Student: The target is human Hikeshi: MFGCLVAGRLVQTAAQQVAEDKFVFDLPDYESINHVVVFMLGTIPFPEGMGGSVYFSYPDSNGMPVWQLLGFVTNGKPSAIFKISGLKSGEGSQHPFGAMNIVRTPSVAQIGISVELLDSMAQQTPVGNAAVSSVDSFTQFTQKMLDNFYNFASSFAVSQAQMTPSPSEMFIPANVVLKWYENFQRRLAQNPLFW

The starting minibinder is: SVEELAEEIRLALEYVQRMYERAKKLLEQGDVEKALRRLQLAYKWAKIALERAQELGLTELIEEAQELIQQIEELMEKIRESQ

The two are predicted to dock like this:
């Protein structure tokens, strides 16, 4: 169903269901986060005529939750990048999570996904500057994640002379990782939306 | 992998199960309209999960989805008969 990704962190794929139509991801150390990616995993889409309104919440200076509409994900646009660093100033709007008693740690922000009718979503207005949906921003974020993966994977490369023979073990030559990395970068440069 | 796809379907069925259980509690409290809305959403999600499990040949998940769908249909029919 849903996924949530922050650069340099493991992807979250098991949202907490807080109501029949509302799902939450926790974001610890939220002050260090500038962007968050919210996406559909791809096996289970939204029901026909429905989509997801995406909210961000953090405690204000008094420890009270502040919920802000970031934007939307739908079957037609199954992923979005949101800039959250500017939202930590306490701007809030009307939201479907306001009547819910959601338990959380005071230092932890949340991403909320409300499954709603597309017609209802069309009447909502995201907070200003929350959505970062330009191709350049997504490409830049994706490039940083790929560079990180390549550098990490390359640190495990071993020469054939250093390996202990084991018939049950499989190894990936380091040049295979580089070839994949170069090919993926080329595809992004040709079509930043190929994913 | 098929294992990752199966895990996504399993998670969706867990959400459907919780929707069904909450709907039953609402009926016990006399809140028929809220219960029916939860059942209708649970039904839609369960049908999608069934279709995906069938496409992947995941027999255990097919059986789980069919059982949930039957339970939801039975409860919705009970509500219609009592109105």
């Amino acid at each position: 169903m849903f996924g949530c990704l922050v650069a340099g962190r493991l992807v979250q794929t098991a949202a907490q269901q807080v109501a029949e139509d509302k799902f939450v991801f926790d974001l610890p150390d939220y002050e260090s986060i500038n962007h968050v990616v919210v996406f559909m995993l791809g096996t289970i889409p939204f029901p026909e005529g429905m989509g997801g309104s995406v909210y961000f919440s953090y405690p204000d200076s008094n420890g009270m939750p502040v919920w802000q509409l970031l934007g939307f994900v739908t079957n037609g646009k199954p992923s979005a990048i949101f800039k959250i660093s500017g939202l930590k100033s306490g701007e809030g709007s009307q939201h479907p999570f306001g009547a819910m008693n959601i338990v959380r740690t005071p230092s932890v922000a949340q991403i909320g996904i409300s499954v709603e009718l597309l017609d209802s979503m069309a009447q909502q207005t995201p907070v200003g500057n929350a959505a970062v949906s330009s191709v350049d921003s997504f490409t830049q974020f994706t490039q940083k994640m790929l560079d990180n993966f390549y550098n990490f994977a390359s640190s495990f490369a071993v020469s054939q002379a250093q390996m202990t023979p084991s018939p049950s073990e499989m190894f990936i030559p380091a040049n295979v990782v580089l070839k994949w990395y170069e090919n993926f970068q080329r595809r992004l440069a040709q079509n930043p939306l190929f994913w | 992998s098929v294992e990752e796809l199966a895990e996504e379907i399993r998670l969706a069925l867990e959400y459907v199960q919780r929707m069904y259980e909450r709907a039953k509690k609402l009926l016990e409290q006399g809140d028929v309209e809220k219960a029916l809305r939860r059942l209708q959403l649970a039904y839609k999600w369960a049908k999608i999960a069934l279709e995906r499990a069938q496409e992947l040949g995941l027999t255990e998940l097919i059986e789980e989805a069919q059982e949930l769908i039957q339970q939801i249909e039975e409860l919705m029919e009970k509500i219609r008969e009592s109105q």

Where do they meet?

Tutor: Two binder helices cover target strands and loops, including Met1, Ala14 to Phe23 and Leu41 to Pro47. All structures and outcomes here are computed, not measured. Each round mutates the template, the best design so far.

Student: How do arginine in place of Leu11, histidine in place of Met19 and alanine in place of Arg38 affect recognition of the target?

Tutor: Predicted recognition suffers greatly. Leu11 touched target Ala14, while Met19 and Arg38 met target Glu20, the arginine through a salt bridge. The variant cannot be placed reliably, so the cause is unclear.

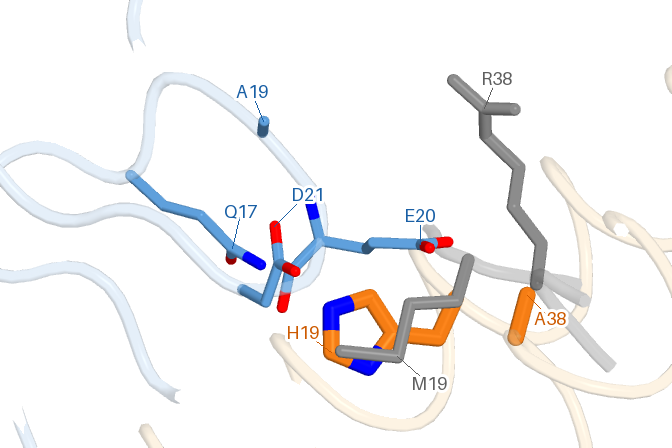
Histidine in place of Met19 and alanine in place of Arg38 near target Glu20, with old side chains gray, new ones orange and target residues blue. Here and below, any dashes link polar atoms that lie close in one sampled model; the description keeps to bonds found in a majority of the models.

Student: Would tyrosine in place of Ile9, glutamine in place of Tyr15, valine in place of Arg22 and methionine in place of Ile48 outcompete the template?

Tutor: Plausibly not; they are modelled as evenly matched, so the template stays. The binder shifts: position 9 leaves target Thr43, and position 15 loses target Met1 and Phe23. Met48 keeps isoleucine's contacts, while binder Val22 and Arg18 reach target Glu20, perhaps compensating.

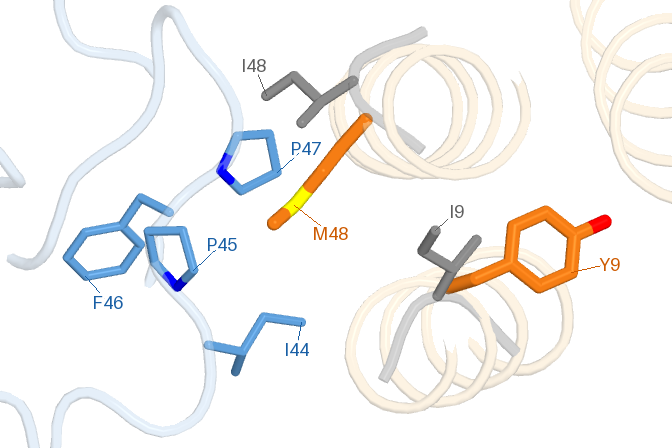
Methionine in place of Ile48 and tyrosine in place of Ile9, with target Ile44 to Pro47 and the old binder overlaid on the new pose.

Student: Do glutamine in place of Tyr15 and tyrosine in place of both Arg18 and Met19 favour or disfavour binding?

Tutor: They strongly disfavour predicted binding, and no dependable pose emerges. Tyr15's ring lay against target Met1, Gln17 and Phe23. Glutamine there was tolerated last round, so I suspect the new tyrosines or the combination.

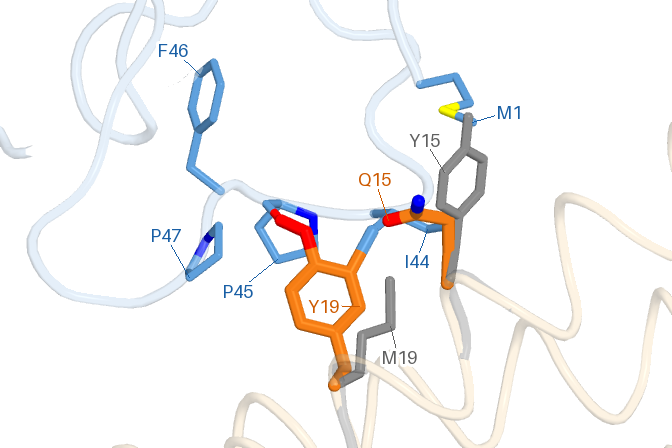
Glutamine in place of Tyr15 and tyrosine in place of Met19, with target Met1 and Ile44 to Pro47 and the old binder overlaid on the new pose.

Student: Briefly, how do arginine in place of Leu11, isoleucine in place of Met19 and alanine in place of both Val16 and Arg38 change binding?

Tutor: They boost predicted binding greatly, and this becomes the template. Arg11 and Ile19 keep touching target Ala14 and Glu20 respectively, and position 38's salt bridge disappears, so contacts don't explain the gain. Only Ile19 and Ala16 distinguish this from the first round. Perhaps isoleucine sits better than histidine against glutamate's carbon stem, or alanine adjusts helix packing.

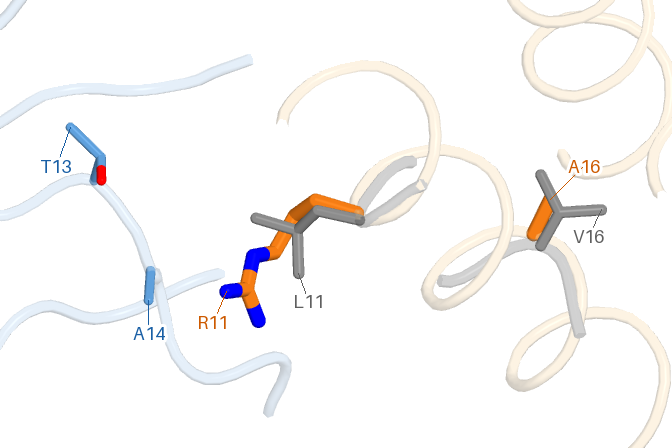
Arginine in place of Leu11 and alanine in place of Val16, with target Thr13 and Ala14.

Student: Would you expect tyrosine in place of Glu4 and valine in place of Ala49 to loosen the hold?

Tutor: No, the modelled hold tightens, and both carry forward. Before and after, position 4 has no lasting target contact and position 49 only grazes target Ile44, leaving the gain unexplained.

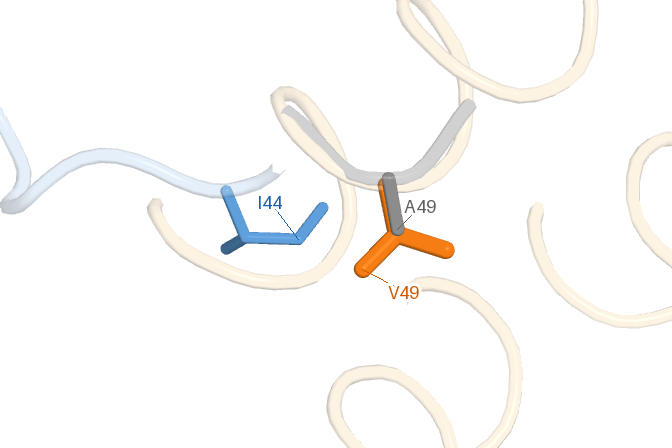
Valine in place of Ala49 beside target Ile44.

Student: Judge glutamate in place of Tyr4 with leucine in place of Ala16: does binding drop?

Tutor: No, predicted binding holds steady, and the template stays. Neither position engages the target in either form. Binder Glu8 loses hydrogen bonds to the target backbone, possibly offset by new packing, such as binder Trp45 against target Phe2.

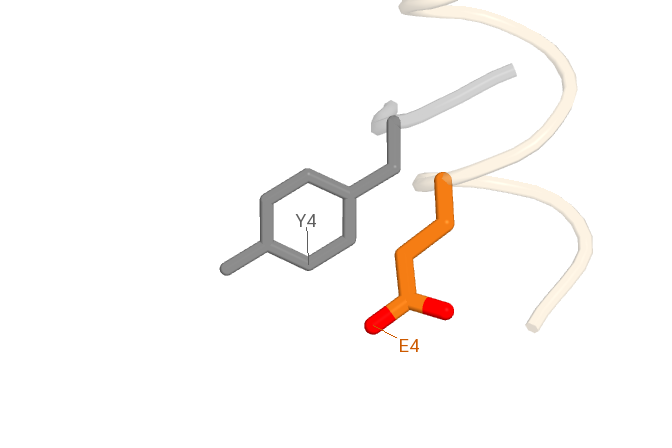
Glutamate in place of Tyr4, with no target residue near enough to draw.

Student: What happens to recognition with serine in place of Ile19, glutamine in place of Trp45 and histidine in place of Arg52?

Tutor: It suffers badly in the prediction, with no trustworthy pose. Trp45 nestled among target Met1, Pro47 and Val115, and Arg52 hydrogen-bonded to target Thr43's backbone. Polar glutamine may cover that hydrophobic patch poorly, but any of the mutations could contribute.

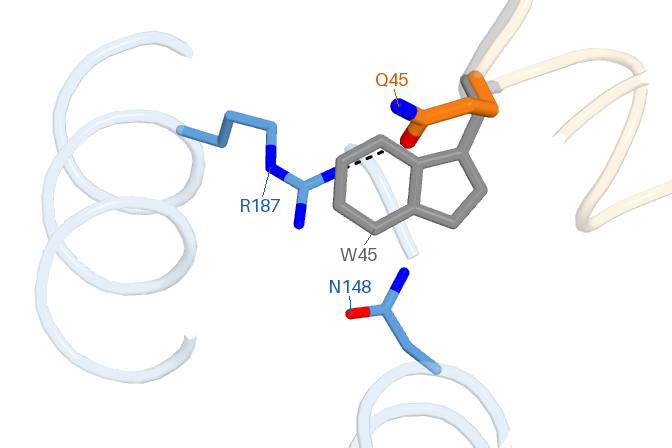
Glutamine in place of Trp45, with target Asn148 and Arg187 and the old binder overlaid on the new pose.

Student: Would arginine in place of both Leu26 and Lys44, with alanine in place of Val49, outcompete the template?

Tutor: Yes, plausibly, the predictions say, and it becomes the template. Where Leu26 had no stable contact, Arg26 forms a salt bridge with target Glu20. Arg44 keeps lysine's contact with target Pro47, and Ala49 still just brushes target Ile44. The charge pairing is an appealing explanation, though not isolated.

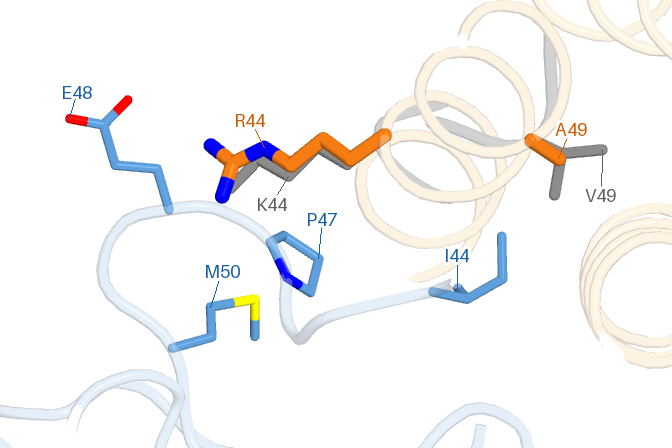
Arginine in place of Lys44 and alanine in place of Val49, with target Ile44, Pro47, Glu48 and Met50.

Student: Does histidine in place of Arg44 favour or disfavour binding?

Tutor: It sharply disfavours computed binding. Histidine keeps target Pro47 and adds target Phe46 and a hydrogen bond to target Pro45's backbone. However, binder Glu8 loses its hydrogen bonds to target Thr43. The shorter side chain may gain local contacts by disturbing more valuable ones.

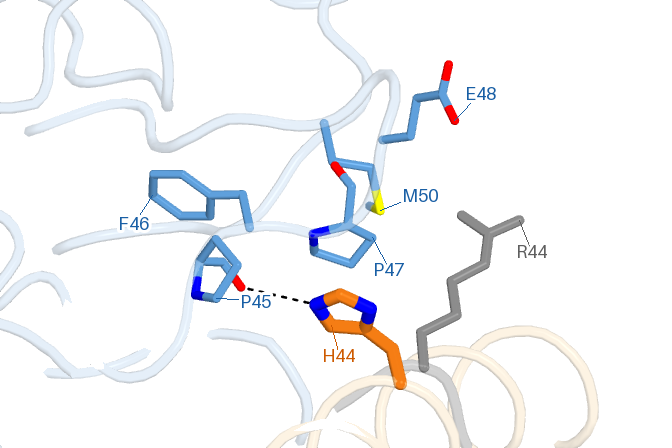
Histidine in place of Arg44, with target Pro45 to Glu48 and Met50.

Student: How do glutamate in place of Tyr4, tryptophan in place of Arg37 and lysine in place of Arg44 change binding?

Tutor: They leave predicted binding as is, so none is kept. Unlike Arg37, Trp37 engages the target, hydrogen-bonding to its Asp21 and resting on its Met50 and Leu117. Lys44 retains target Pro47. Gains and losses among the mutations may cancel.

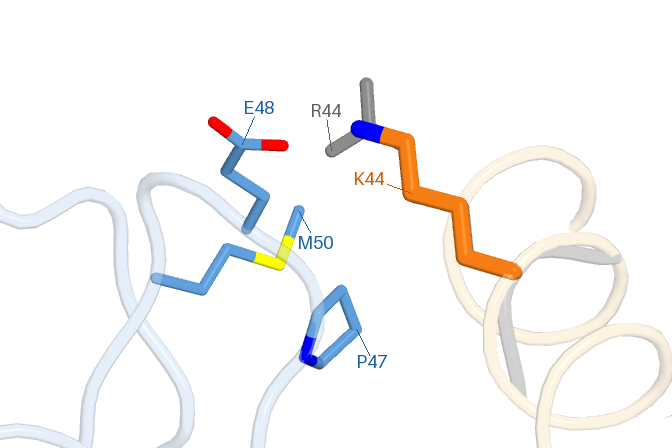
Lysine in place of Arg44, with target Pro47, Glu48 and Met50.

Student: Would valine in place of Ala16 and tryptophan in place of Arg37 loosen the hold?

Tutor: No, it is predicted to tighten, giving a new template. Position 16 still lacks a regular target partner, while Trp37 adds a hydrogen bond to target Asp21 and covers target Met50, Glu116 and Leu117. Tryptophan's broad ring and NH donor seem suited to this mixed surface, although Val16 may contribute.

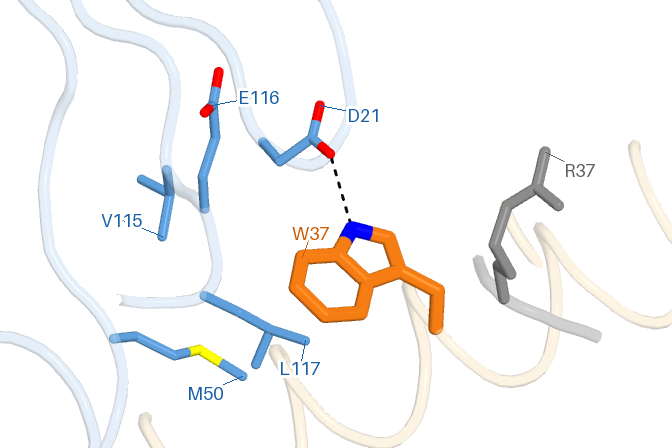
Tryptophan in place of Arg37, with target Asp21, Met50 and Val115 to Leu117.

Student: Judge leucine in place of Arg52: does binding drop?

Tutor: Yes, predicted binding drops steeply. Arginine lay against target Thr43 and hydrogen-bonded to its backbone. Leucine's side chain cannot make that bond and only skims the loop. Binder Glu8 also loses its bond to that residue's backbone, suggesting Arg52 helps seat this whole region.

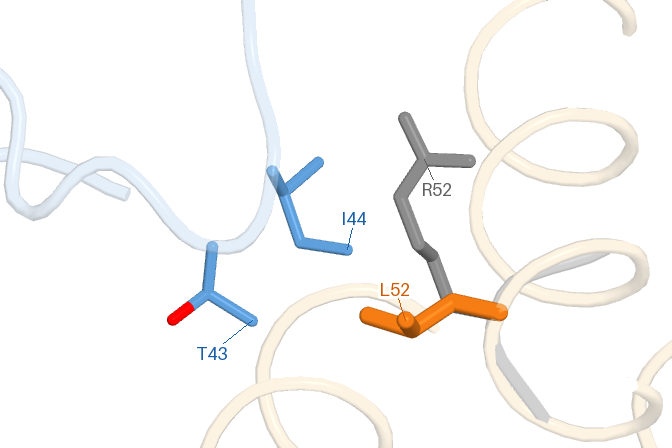
Leucine in place of Arg52, with target Thr43 and Ile44 and the old binder overlaid on the new pose.

Student: How does isoleucine in place of Arg22 affect recognition?

Tutor: Modelled recognition looks essentially the same, so Arg22 stays. Isoleucine gives up a hydrogen bond to target Val18's backbone but still rests against target Ala19 and Glu20. That bond appears dispensable.

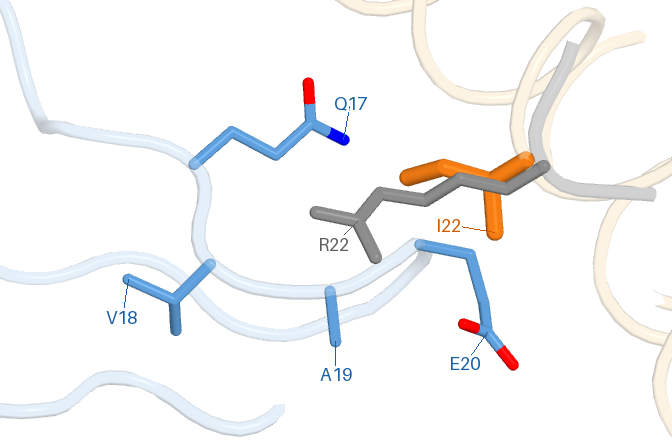
Isoleucine in place of Arg22, with target Gln17 to Glu20.

Student: Would glutamate in place of Tyr4, with arginine in place of both Lys34 and Trp37, outcompete the template?

Tutor: No, it is expected to lose narrowly. Positions 4 and 34 make no sustained target contact either way, while Arg37 forfeits tryptophan's contacts with target Asp21, Met50, Glu116 and Leu117. That fits a modest benefit from the ring, without isolating it.

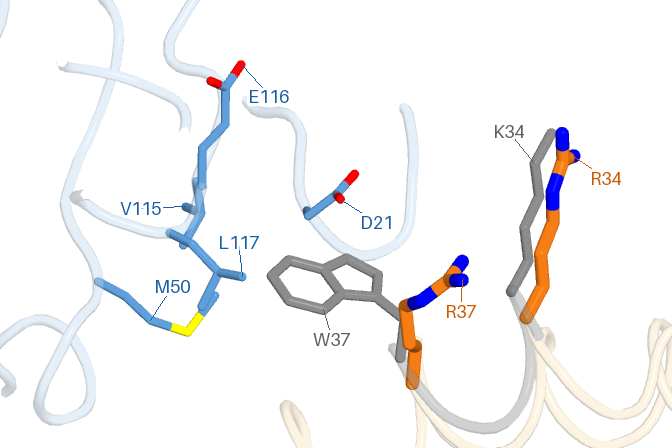
Arginine in place of both Trp37 and Lys34, with target Asp21, Met50 and Val115 to Leu117.

Student: Which design is best overall?

Tutor: The template from round eleven, predicted to bind far better than the start. It carries the new Tyr4, Arg11, Ile19, Arg26, Trp37, Ala38 and Arg44: SVEYLAEEIRRALEYVQRIYERAKKRLEQGDVEKALWALQLAYRWAKIALERAQELGLTELIEEAQELIQQIEELMEKIRESQ

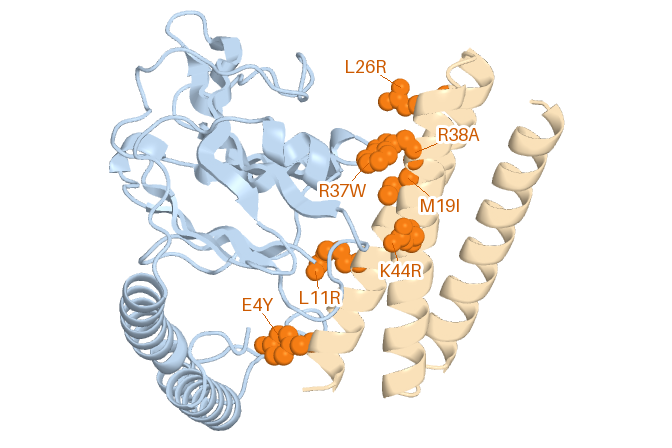
The whole final complex, with the target pale blue, the binder pale orange and side chains that differ from the start as orange spheres.

Student: What does this target want from a binder?

Tutor: The predictions favour hydrogen bonds to the target's Thr43 loop from binder Glu8 and Arg52, though Glu8 itself is never mutated. They favour aromatic binder residues, Tyr15 and Trp45, around target Met1 and Phe23, with hydrophobic Ile48 against target Ile44 and Pro45. Grouped mutations also suggest binder Ile19 and positively charged Arg26 beside target Glu20, and Trp37 bridging target Asp21, Met50 and Leu117.

Binder position 44 suits a long basic side chain against target Pro47, while position 22 is more forgiving. The predictions argue most clearly against histidine at 44 and leucine at 52. Histidine, tyrosine or serine at 19 and glutamine at 45 also deserve caution, although their large predicted losses all come alongside other mutations.